# Supplementary Note: Stepwise Edits to an Antibody Fv Against an ESAT-6-like Protein

The target was an ESAT-6-like protein from *Faecalibacterium prausnitzii*.

Target sequence: MAIRVDADTLHSKANELRTLLSNHNDNVGRMRTLVNNLSGEFTGAAATAYIEKFNGMESTFTQFAEMIESFATNLDTVANSFTEQDNSLAGSLKG

Starting antibody, heavy and light variable domains, each numbered sequentially: VH: EVQLVESGGGLIQPGGSLRLSCVVSGFILSYYEMSWIRQAPGKGLEWVSVIQLGRNTKYADSVKGRFTISRDSSQNTLYLQMNSLRAEDTAVYYCARGLFQLDAWGQGTLVTVSS VL: DIQMTQSPSPLSASVGDRVTITCQASQDINKYLNWYQQKPGKAPKLLIHDASTLRAGVPSRFSGSGSGTDFTFTISSLQPEDIATYYCQQSQSSPITFGGGTKVEIK

Folding the sequences together gives this model.
């Protein structure tokens, strides 16, 4: 059974993931805006704790974004690896 | 008190480079999206660039490939590296906190690009 | 990109007048519209977000309304300190875009 890889499709899917990641980063920014707006509505120890808990998620949001970018990059790497193997094989057969 | 202070503006020839700085206080820089907004003399406001949570960056088409936004949270400083400057880049440049809602602004720094 | 059209520009009114500024988006932006005030020589200041929500500390004579594509900013009784240029800004999508501004002057 021959392995078939469509490198252009893998690159396209990598770019779709990056588009979705960009939208996710915007949504995180909107959530932060919403939470920070609460300081104009609600004050005291409970408000401070709530806002600080959301701010403490900064590393979680960053790690998730980096993971998704890595996943998209892995698709590009796989696509490029198969293109290199296919080119090498085509060159050998011509000889 | 939230404060943003821009610096680094000046007169430069077309094709030149400048780096703008924005020093912040009163908030944790890495917790916020940070934008650069510009205003050509006598004109309206134009969004230029944003650095989002983590290190994600976006640029207006008119500056993409020429401008680079960055930050150094240990120095509480936002940067805009501007390369290959053109006359149409002449403006007061503001740093601002946020993207979808710009709730704190600096005083601005003037960049003039002319021969 | 979403284009924002403001009118009138400029606008002259007397102290105590009701001032109305309109902003039209080129496509539906739901309620995701902000209003900024820029006094001469100063940076813009956010007054209203999400079409109608006044920021804390903003005087109650300022108000906003609208949704979809048509939005209105109102100063119920113009004061001398309200001389400024007012900008709308859509926050529905990137890139964020501003209206052309409305310069409010005292007659």

All structures and binding changes described here are the output of computational models; none was observed in an experiment.

## Step 1: heavy Tyr32, Glu33 and Leu53

The reading on heavy tyrosine 32 to arginine, glutamate 33 to lysine and leucine 53 to isoleucine, made together, was probably a large loss in predicted affinity. The starting design remained the template. Tyr32 and Glu33 sit in CDR-H1, where Tyr32 lightly touched the target's Arg32 and Asn36, and Glu33 lay near the target's Asp26, a like charge. Leu53, in CDR-H2, packed against the target's Phe61. The model gave no reliable pose for the variant, so its new contacts are unknown. One possible factor is that arginine 32 placed a positive charge near the target's Arg32.

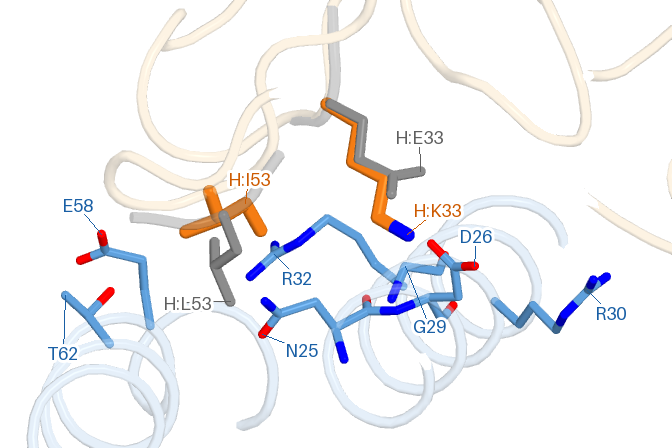
Close-up of heavy leucine 53 to isoleucine and glutamate 33 to lysine, laid onto the earlier pose, with old side chains in gray, new ones in orange and target residues, including Asp26, Arg32 and Glu58, in blue. These views use one predicted model apiece and draw its polar contacts as dashes; the text goes by what most predictions agree on, which may be fewer bonds.

## Step 2: heavy Leu53 and light Gln92

Heavy leucine 53 to phenylalanine with light glutamine 92 to aspartate improved predicted binding, and both edits entered the template. In CDR-H2, Leu53 had packed against the target's Phe61; Phe53 packed against Val28 instead. In CDR-L3, residue 92 kept its backbone hydrogen bond to the target's Arg30 through the change. The new aspartate may also have suited that arginine by charge, but the two edits were not separated, so neither can be credited alone.

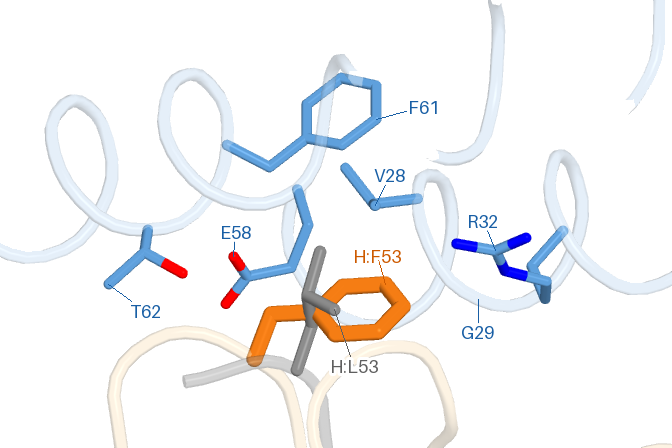
Close-up of heavy leucine 53 to phenylalanine, with the target's Val28, Phe61 and neighboring residues.

## Step 3: heavy Phe53 and Asn56

With heavy phenylalanine 53 returned to leucine and asparagine 56 changed to phenylalanine, predicted binding improved, and both edits were carried forward. Leu53 packed against the target's Glu58 and Phe61 in place of Val28. The broader change was at position 56, also in CDR-H2. Asn56 had met only the target's Asn25, whereas Phe56 reached Leu21, Asn25, Ala65, Glu66 and Glu69. A large aromatic side chain probably covered this partly greasy patch better than a small polar one, although the edits were made as a pair.

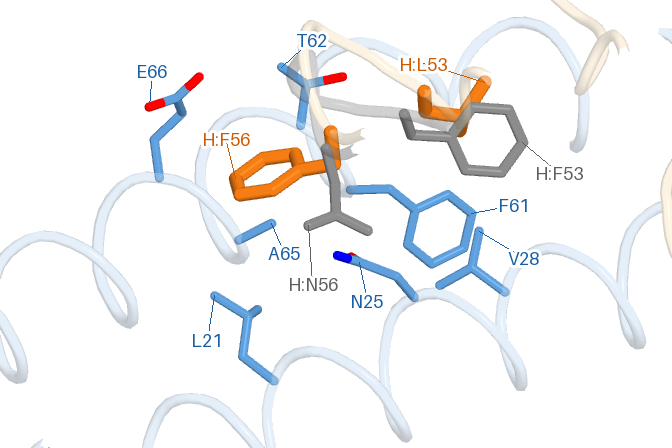
Close-up of heavy phenylalanine 53 to leucine and asparagine 56 to phenylalanine, with the target's Leu21, Asn25, Phe61, Ala65 and Glu66 among the residues drawn.

## Step 4: heavy Tyr31 and Phe100, light Ser91

Here is the call for heavy tyrosine 31 to glycine, heavy phenylalanine 100 to leucine and light serine 91 to threonine: predicted binding was sharply down, and the template stood. Tyr31, in CDR-H1, had made a backbone hydrogen bond to the target's Arg32 and packed on Asn55 and Glu58. Phe100, in CDR-H3, had packed on Asp26 and Arg30, and light Ser91, in CDR-L3, had made a backbone hydrogen bond to Arg30. No trustworthy pose emerged for the variant. Glycine has no side chain with which to replace tyrosine's packing, which may have contributed.

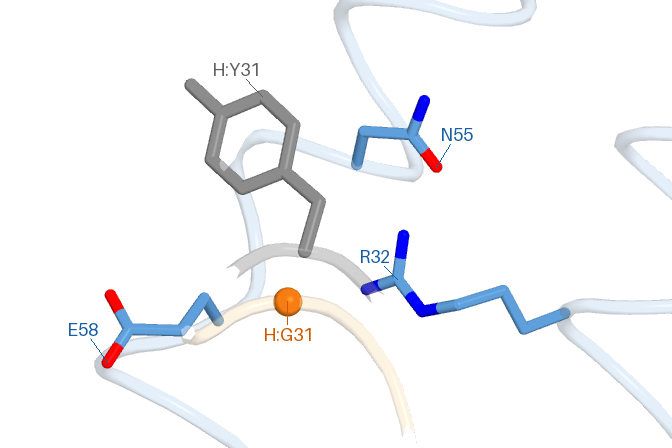
Close-up of heavy tyrosine 31 to glycine, with the target's Arg32, Asn55 and Glu58.

## Step 5: heavy Gln52, Phe56 and Phe100

The reading on heavy glutamine 52 to serine, phenylalanine 56 to tyrosine and phenylalanine 100 to tyrosine was probably a large loss in predicted affinity, so the template did not change. In CDR-H2, Gln52 had hydrogen-bonded to the target's Asp26 and packed on Asn25, while Phe56 had covered the patch from Leu21 to Glu69. Phe100 had rested on Asp26 and Arg30. The model did not settle on a dependable pose. Both tyrosines added a polar hydroxyl to an aromatic contact, a possible cost, but the three edits cannot be told apart.

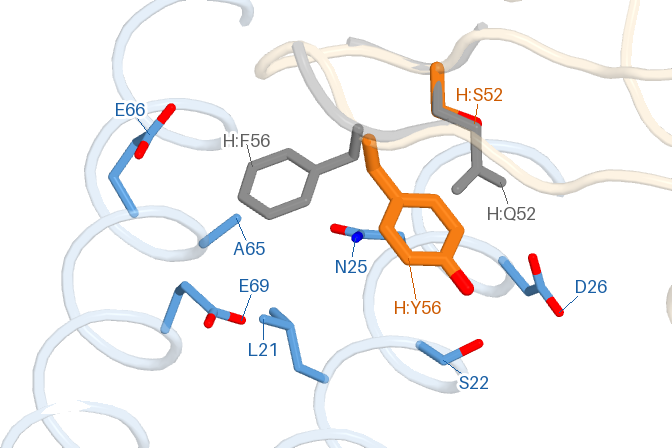
Close-up of heavy phenylalanine 56 to tyrosine and glutamine 52 to serine, laid onto the earlier pose, with the target's Leu21, Asn25, Asp26, Ala65 and Glu66 among the residues drawn.

## Step 6: heavy Tyr32, Phe100 and Gln101

Heavy tyrosine 32 to arginine, phenylalanine 100 to serine and glutamine 101 to leucine weakened predicted binding, and the template was retained. Arginine 32 still packed on the target's Arg32, but now as a like charge. In CDR-H3, Ser100 hydrogen-bonded to Asp26 where Phe100 had packed on Asp26 and Arg30; Leu101 kept the packing on Thr33 but lost glutamine's hydrogen bond to Asn37. The whole pose also shifted, and Tyr31 lost its backbone hydrogen bond to the target's Arg32. The repulsion between arginines probably did not help, though the shift blurs any single cause.

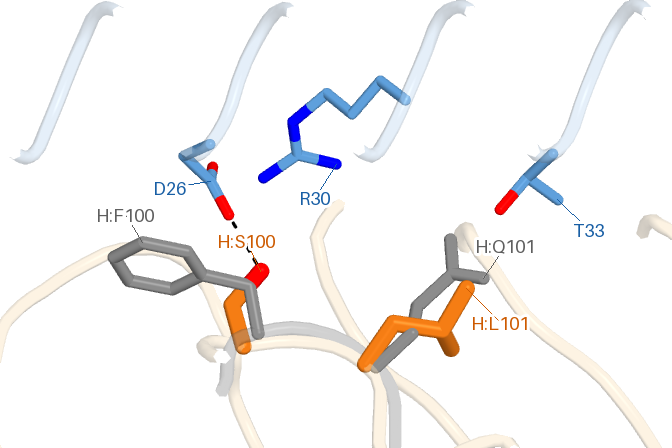
Close-up of heavy phenylalanine 100 to serine and glutamine 101 to leucine, with the old binder laid onto the new pose and the target's Asp26, Arg30 and Thr33 drawn.

## Step 7: heavy Met34 and Phe56, light Asp92

With heavy methionine 34 to isoleucine, heavy phenylalanine 56 to methionine and light aspartate 92 to glutamate, predicted binding weakened, and none of the three was kept. Met34, in CDR-H1, had no steady target contact before or after. Glu92 preserved the backbone hydrogen bond to the target's Arg30. The clearest change was at position 56, where methionine packed on Arg18, Leu21 and Ser22 and gave up Asn25, Ala65, Glu66 and Glu69. Methionine is greasy but not aromatic, and may have been a poorer cover for this patch.

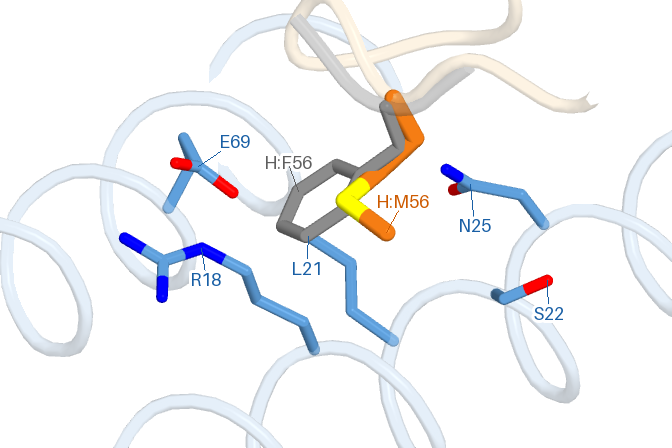
Close-up of heavy phenylalanine 56 to methionine, with the old binder laid onto the new pose and the target's Arg18, Leu21, Ser22, Asn25 and Glu69 drawn.

## Step 8: heavy Tyr32 and Met34, light Pro95

Here is the call for heavy tyrosine 32 to glutamate, heavy methionine 34 to isoleucine and light proline 95 to arginine: predicted binding was up, and all three edits joined the template. Glu32 touched the target's Arg32 and Asn36 only lightly, where Tyr32 had packed on Arg32. Neither Ile34 nor light Arg95, in CDR-L3, made a steady contact. Elsewhere, heavy Arg55 gained a salt bridge with Glu69, and Phe100 gained packing on Gly29. An acid near the target's Arg32 is a favorable charge match, but the direct contacts do not fully explain the gain.

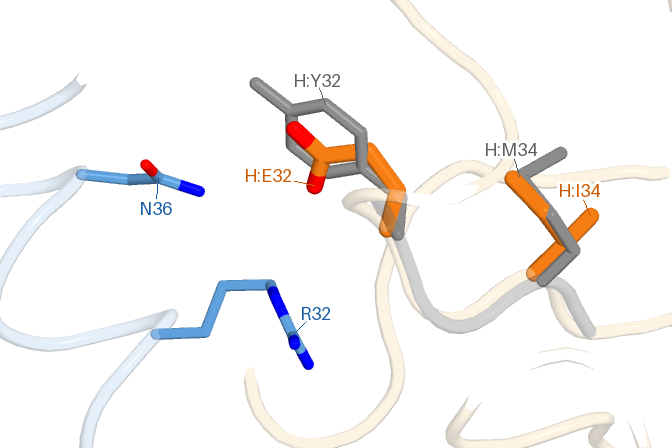
Close-up of heavy tyrosine 32 to glutamate and methionine 34 to isoleucine, with the target's Arg32 and Asn36.

## Step 9: heavy Ile28 and light Lys31

The reading on heavy isoleucine 28 to proline and light lysine 31 to asparagine was probably no real difference in predicted affinity, and the template was left as it was. These residues, in CDR-H1 and CDR-L1, had no steady target contact before or after, which fits the result. Some contacts did change elsewhere: Tyr31 exchanged Asn55 for Ser59, and Leu53 lost its packing on Phe61.

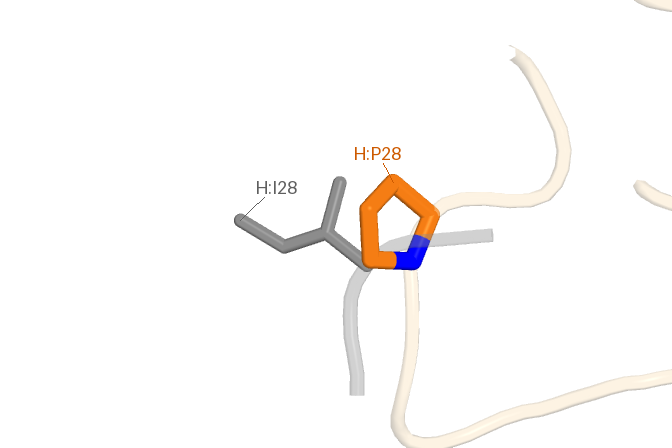
Close-up of heavy isoleucine 28 to proline, with no target residue close enough to be drawn.

## Step 10: heavy Ser30 and Arg55

Heavy serine 30 to asparagine with arginine 55 to glutamine weakened predicted binding, and the template held. Residue 30, in CDR-H1, made only a glancing contact, moving from the target's Glu58 to Thr62. Arg55, in CDR-H2, had formed salt bridges with Glu66 and Glu69; Gln55 made no steady contact. Uncharged glutamine cannot form those salt bridges, a likely reason for the loss, even though binder Glu33 gained one with the target's Arg32.

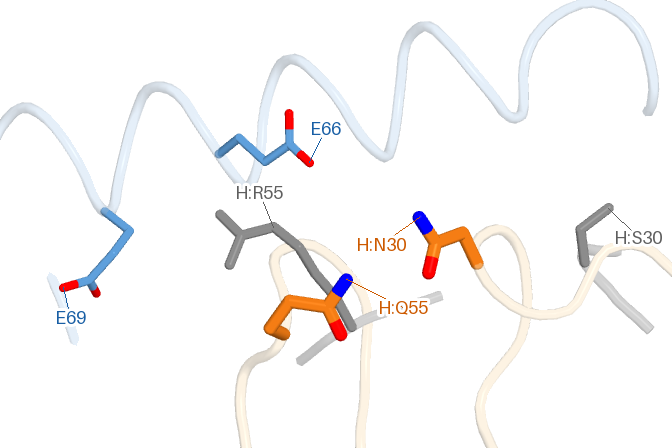
Close-up of heavy arginine 55 to glutamine and serine 30 to asparagine, with the target's Glu66 and Glu69.

## Step 11: heavy Leu53 and Phe100, light Asp50

With heavy leucine 53 to aspartate, heavy phenylalanine 100 to tyrosine and light aspartate 50 to glutamate, predicted binding weakened greatly, and the template was unchanged. Asp53 formed a salt bridge with the target's Arg32 but came close to Glu58, a like charge, and lost the packing on Phe61. Tyr100 hydrogen-bonded to the backbone of Asp26 and still packed on Gly29 and Arg30. Residue 50, in CDR-L2, grazed Asn37 in both versions. The exchange of a greasy contact for a charge near Glu58 may have been costly.

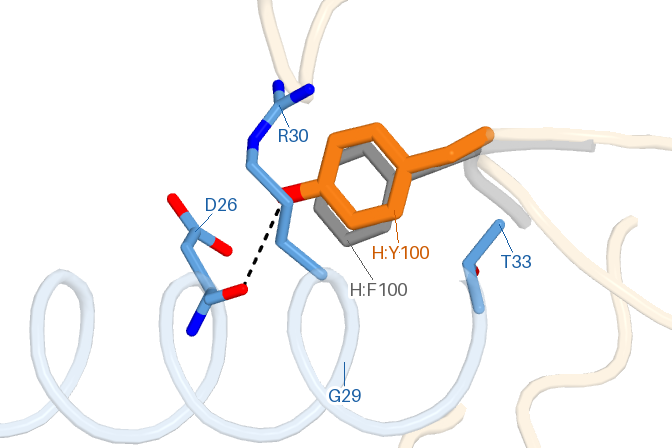
Close-up of heavy phenylalanine 100 to tyrosine, with the target's Asp26, Gly29, Arg30 and Thr33.

## Step 12: heavy Leu53 and Gln101

Here is the call for heavy leucine 53 to lysine and glutamine 101 to tyrosine: predicted binding was far down, and the template persisted. Lys53 packed on the target's Arg32 and Glu58 instead of Phe61, leaving two positive charges close together. Tyr101 kept glutamine's packing on Thr33 and hydrogen bond to Asn37. Tyr31 lost its backbone hydrogen bond to the target's Arg32. The like charge at position 53 is a plausible part of the cause.

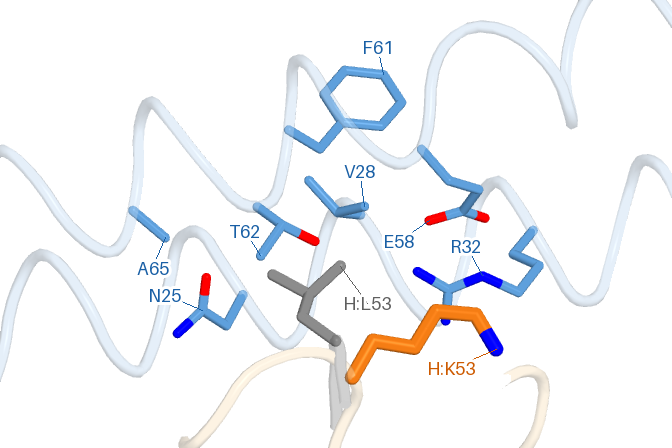
Close-up of heavy leucine 53 to lysine, with the target's Arg32, Glu58 and Phe61 among the residues drawn.

## Step 13: heavy Leu53 and Phe100

The reading on heavy leucine 53 to isoleucine and phenylalanine 100 to glycine was probably a large loss in predicted affinity, and neither edit was adopted. Leu53 had packed on the target's Phe61, and Phe100 on Asp26, Gly29 and Arg30. The variant's pose was too uncertain to read. Glycine offers no side chain to replace phenylalanine's packing, a likely handicap, but the share due to isoleucine is unknown.

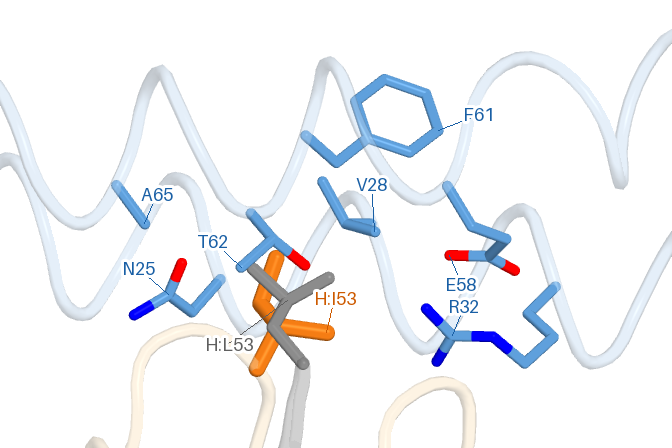
Close-up of heavy leucine 53 to isoleucine, with the target's Val28, Arg32, Glu58 and Phe61 among the residues drawn.

## Step 14: heavy Phe56, light Asn30 and Asp92

Heavy phenylalanine 56 to methionine, light asparagine 30 to serine and light aspartate 92 to glutamate weakened predicted binding, and the template stayed in place. Met56 packed on the target's Arg18, Leu21 and Ser22, losing Asn25, Ala65 and Glu66, while nearby Arg55 lost its salt bridge with Glu69. Light residue 30, in CDR-L1, had no steady contact in either version, and Glu92 kept the backbone hydrogen bond to Arg30. Loss of the aromatic cover at position 56 is the likeliest explanation.

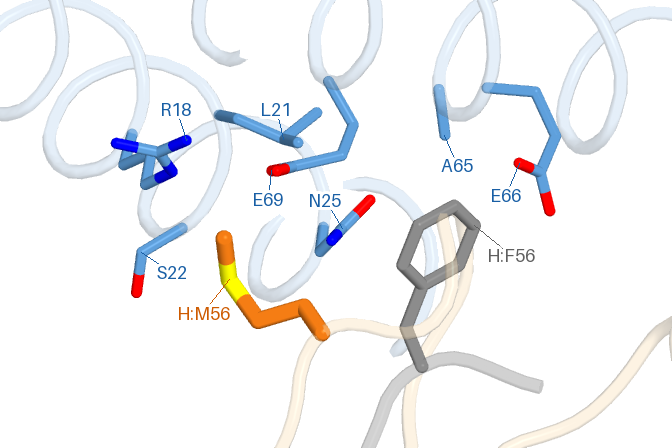
Close-up of heavy phenylalanine 56 to methionine, with the target's Arg18, Leu21, Asn25, Ala65 and Glu66 among the residues drawn.

## Step 15: heavy Glu32 and Phe56, light Ser94

With heavy glutamate 32 to glutamine, heavy phenylalanine 56 to tyrosine and light serine 94 to leucine, predicted binding weakened greatly, and the template was kept. Glu32 had only brushed the target's Arg32 and Asn36, Phe56 had packed on Leu21, Asn25, Ala65 and Glu66, and light Ser94, in CDR-L3, had hydrogen-bonded to Asp26. No pose was firm enough to show what replaced them. Leucine's greasy side chain cannot make serine's hydrogen bond, which may have mattered.

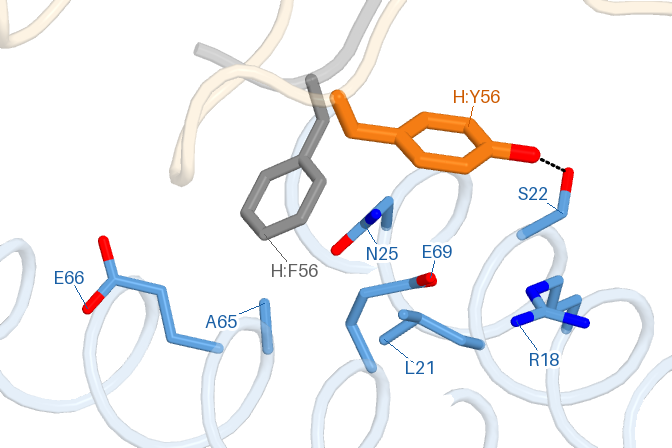
Close-up of heavy phenylalanine 56 to tyrosine, with the target's Leu21, Asn25, Ala65 and Glu66 among the residues drawn.

## Step 16: heavy Phe56 and light Lys31

Here is the call for heavy phenylalanine 56 to methionine and light lysine 31 to asparagine: predicted binding was down, and the template was not replaced. Met56 packed on the target's Leu21 and Ser22 but lost Asn25, Ala65 and Glu66, and Arg55 again lost its salt bridge with Glu69. Light residue 31 had no steady contact in either version, and the same light-chain edit had made no real predicted difference alongside heavy proline 28. The methionine was therefore the likelier source of the loss.

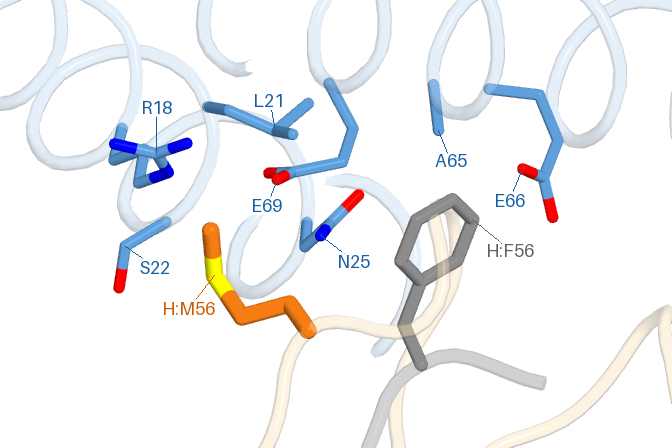
Close-up of heavy phenylalanine 56 to methionine, with the target's Leu21, Ser22, Asn25, Ala65 and Glu66 among the residues drawn.

## Final design

The best design was the template formed at step 8, with a large predicted gain over the starting antibody and a moderately confident modelled interface. It carried heavy Glu32, Ile34 and Phe56, and light Asp92 and Arg95; heavy position 53 was leucine, as at the start.

Final sequence, heavy and light variable domains: VH: EVQLVESGGGLIQPGGSLRLSCVVSGFILSYEEISWIRQAPGKGLEWVSVIQLGRFTKYADSVKGRFTISRDSSQNTLYLQMNSLRAEDTAVYYCARGLFQLDAWGQGTLVTVSS VL: DIQMTQSPSPLSASVGDRVTITCQASQDINKYLNWYQQKPGKAPKLLIHDASTLRAGVPSRFSGSGSGTDFTFTISSLQPEDIATYYCQQSDSSRITFGGGTKVEIK

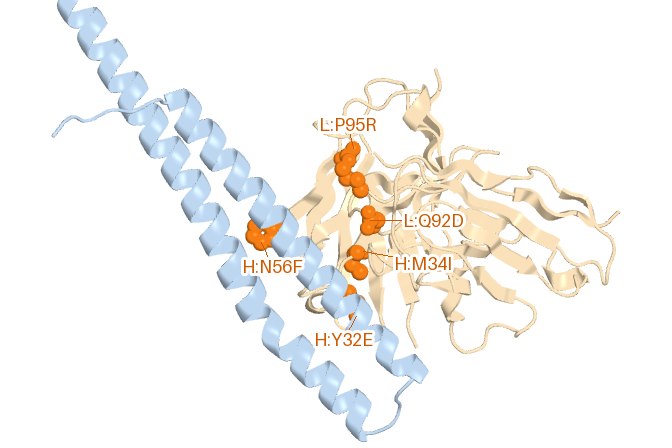
The whole final complex, with the target in pale blue, the binder in pale orange and the side chains that differ from the start as orange spheres.

## What this target wants from a binder

The predictions favored a large, purely greasy aromatic at heavy position 56, against the target's Leu21, Asn25, Ala65 and Glu66. Methionine there accompanied a loss in all three of its trials, and tyrosine a large loss in both of its own, always with other edits present. Beside it, position 55 appeared to need a positive charge for Glu66 and Glu69.

Heavy position 53 favored a greasy side chain near Phe61. Aspartate, lysine and isoleucine all appeared in steps with large predicted losses, though never alone. Phenylalanine appeared in a gain, so its merit relative to leucine remains open.

At heavy position 100, phenylalanine was the safest choice: leucine, tyrosine, serine and glycine each came with losses, again in combination. Gln52 and Gln101 supplied polar contacts to Asp26 and Asn37, and Lys58, never varied, paired with Asp26. Tyr31 and light residues 91 and 92 offered backbone hydrogen bonds to the target's arginines, and light Ser94 bonded to Asp26.

Near the target's Arg32, the predictions gave reason to avoid added positive charge; glutamate at heavy position 32 was compatible with a gain, but its own share was not isolated.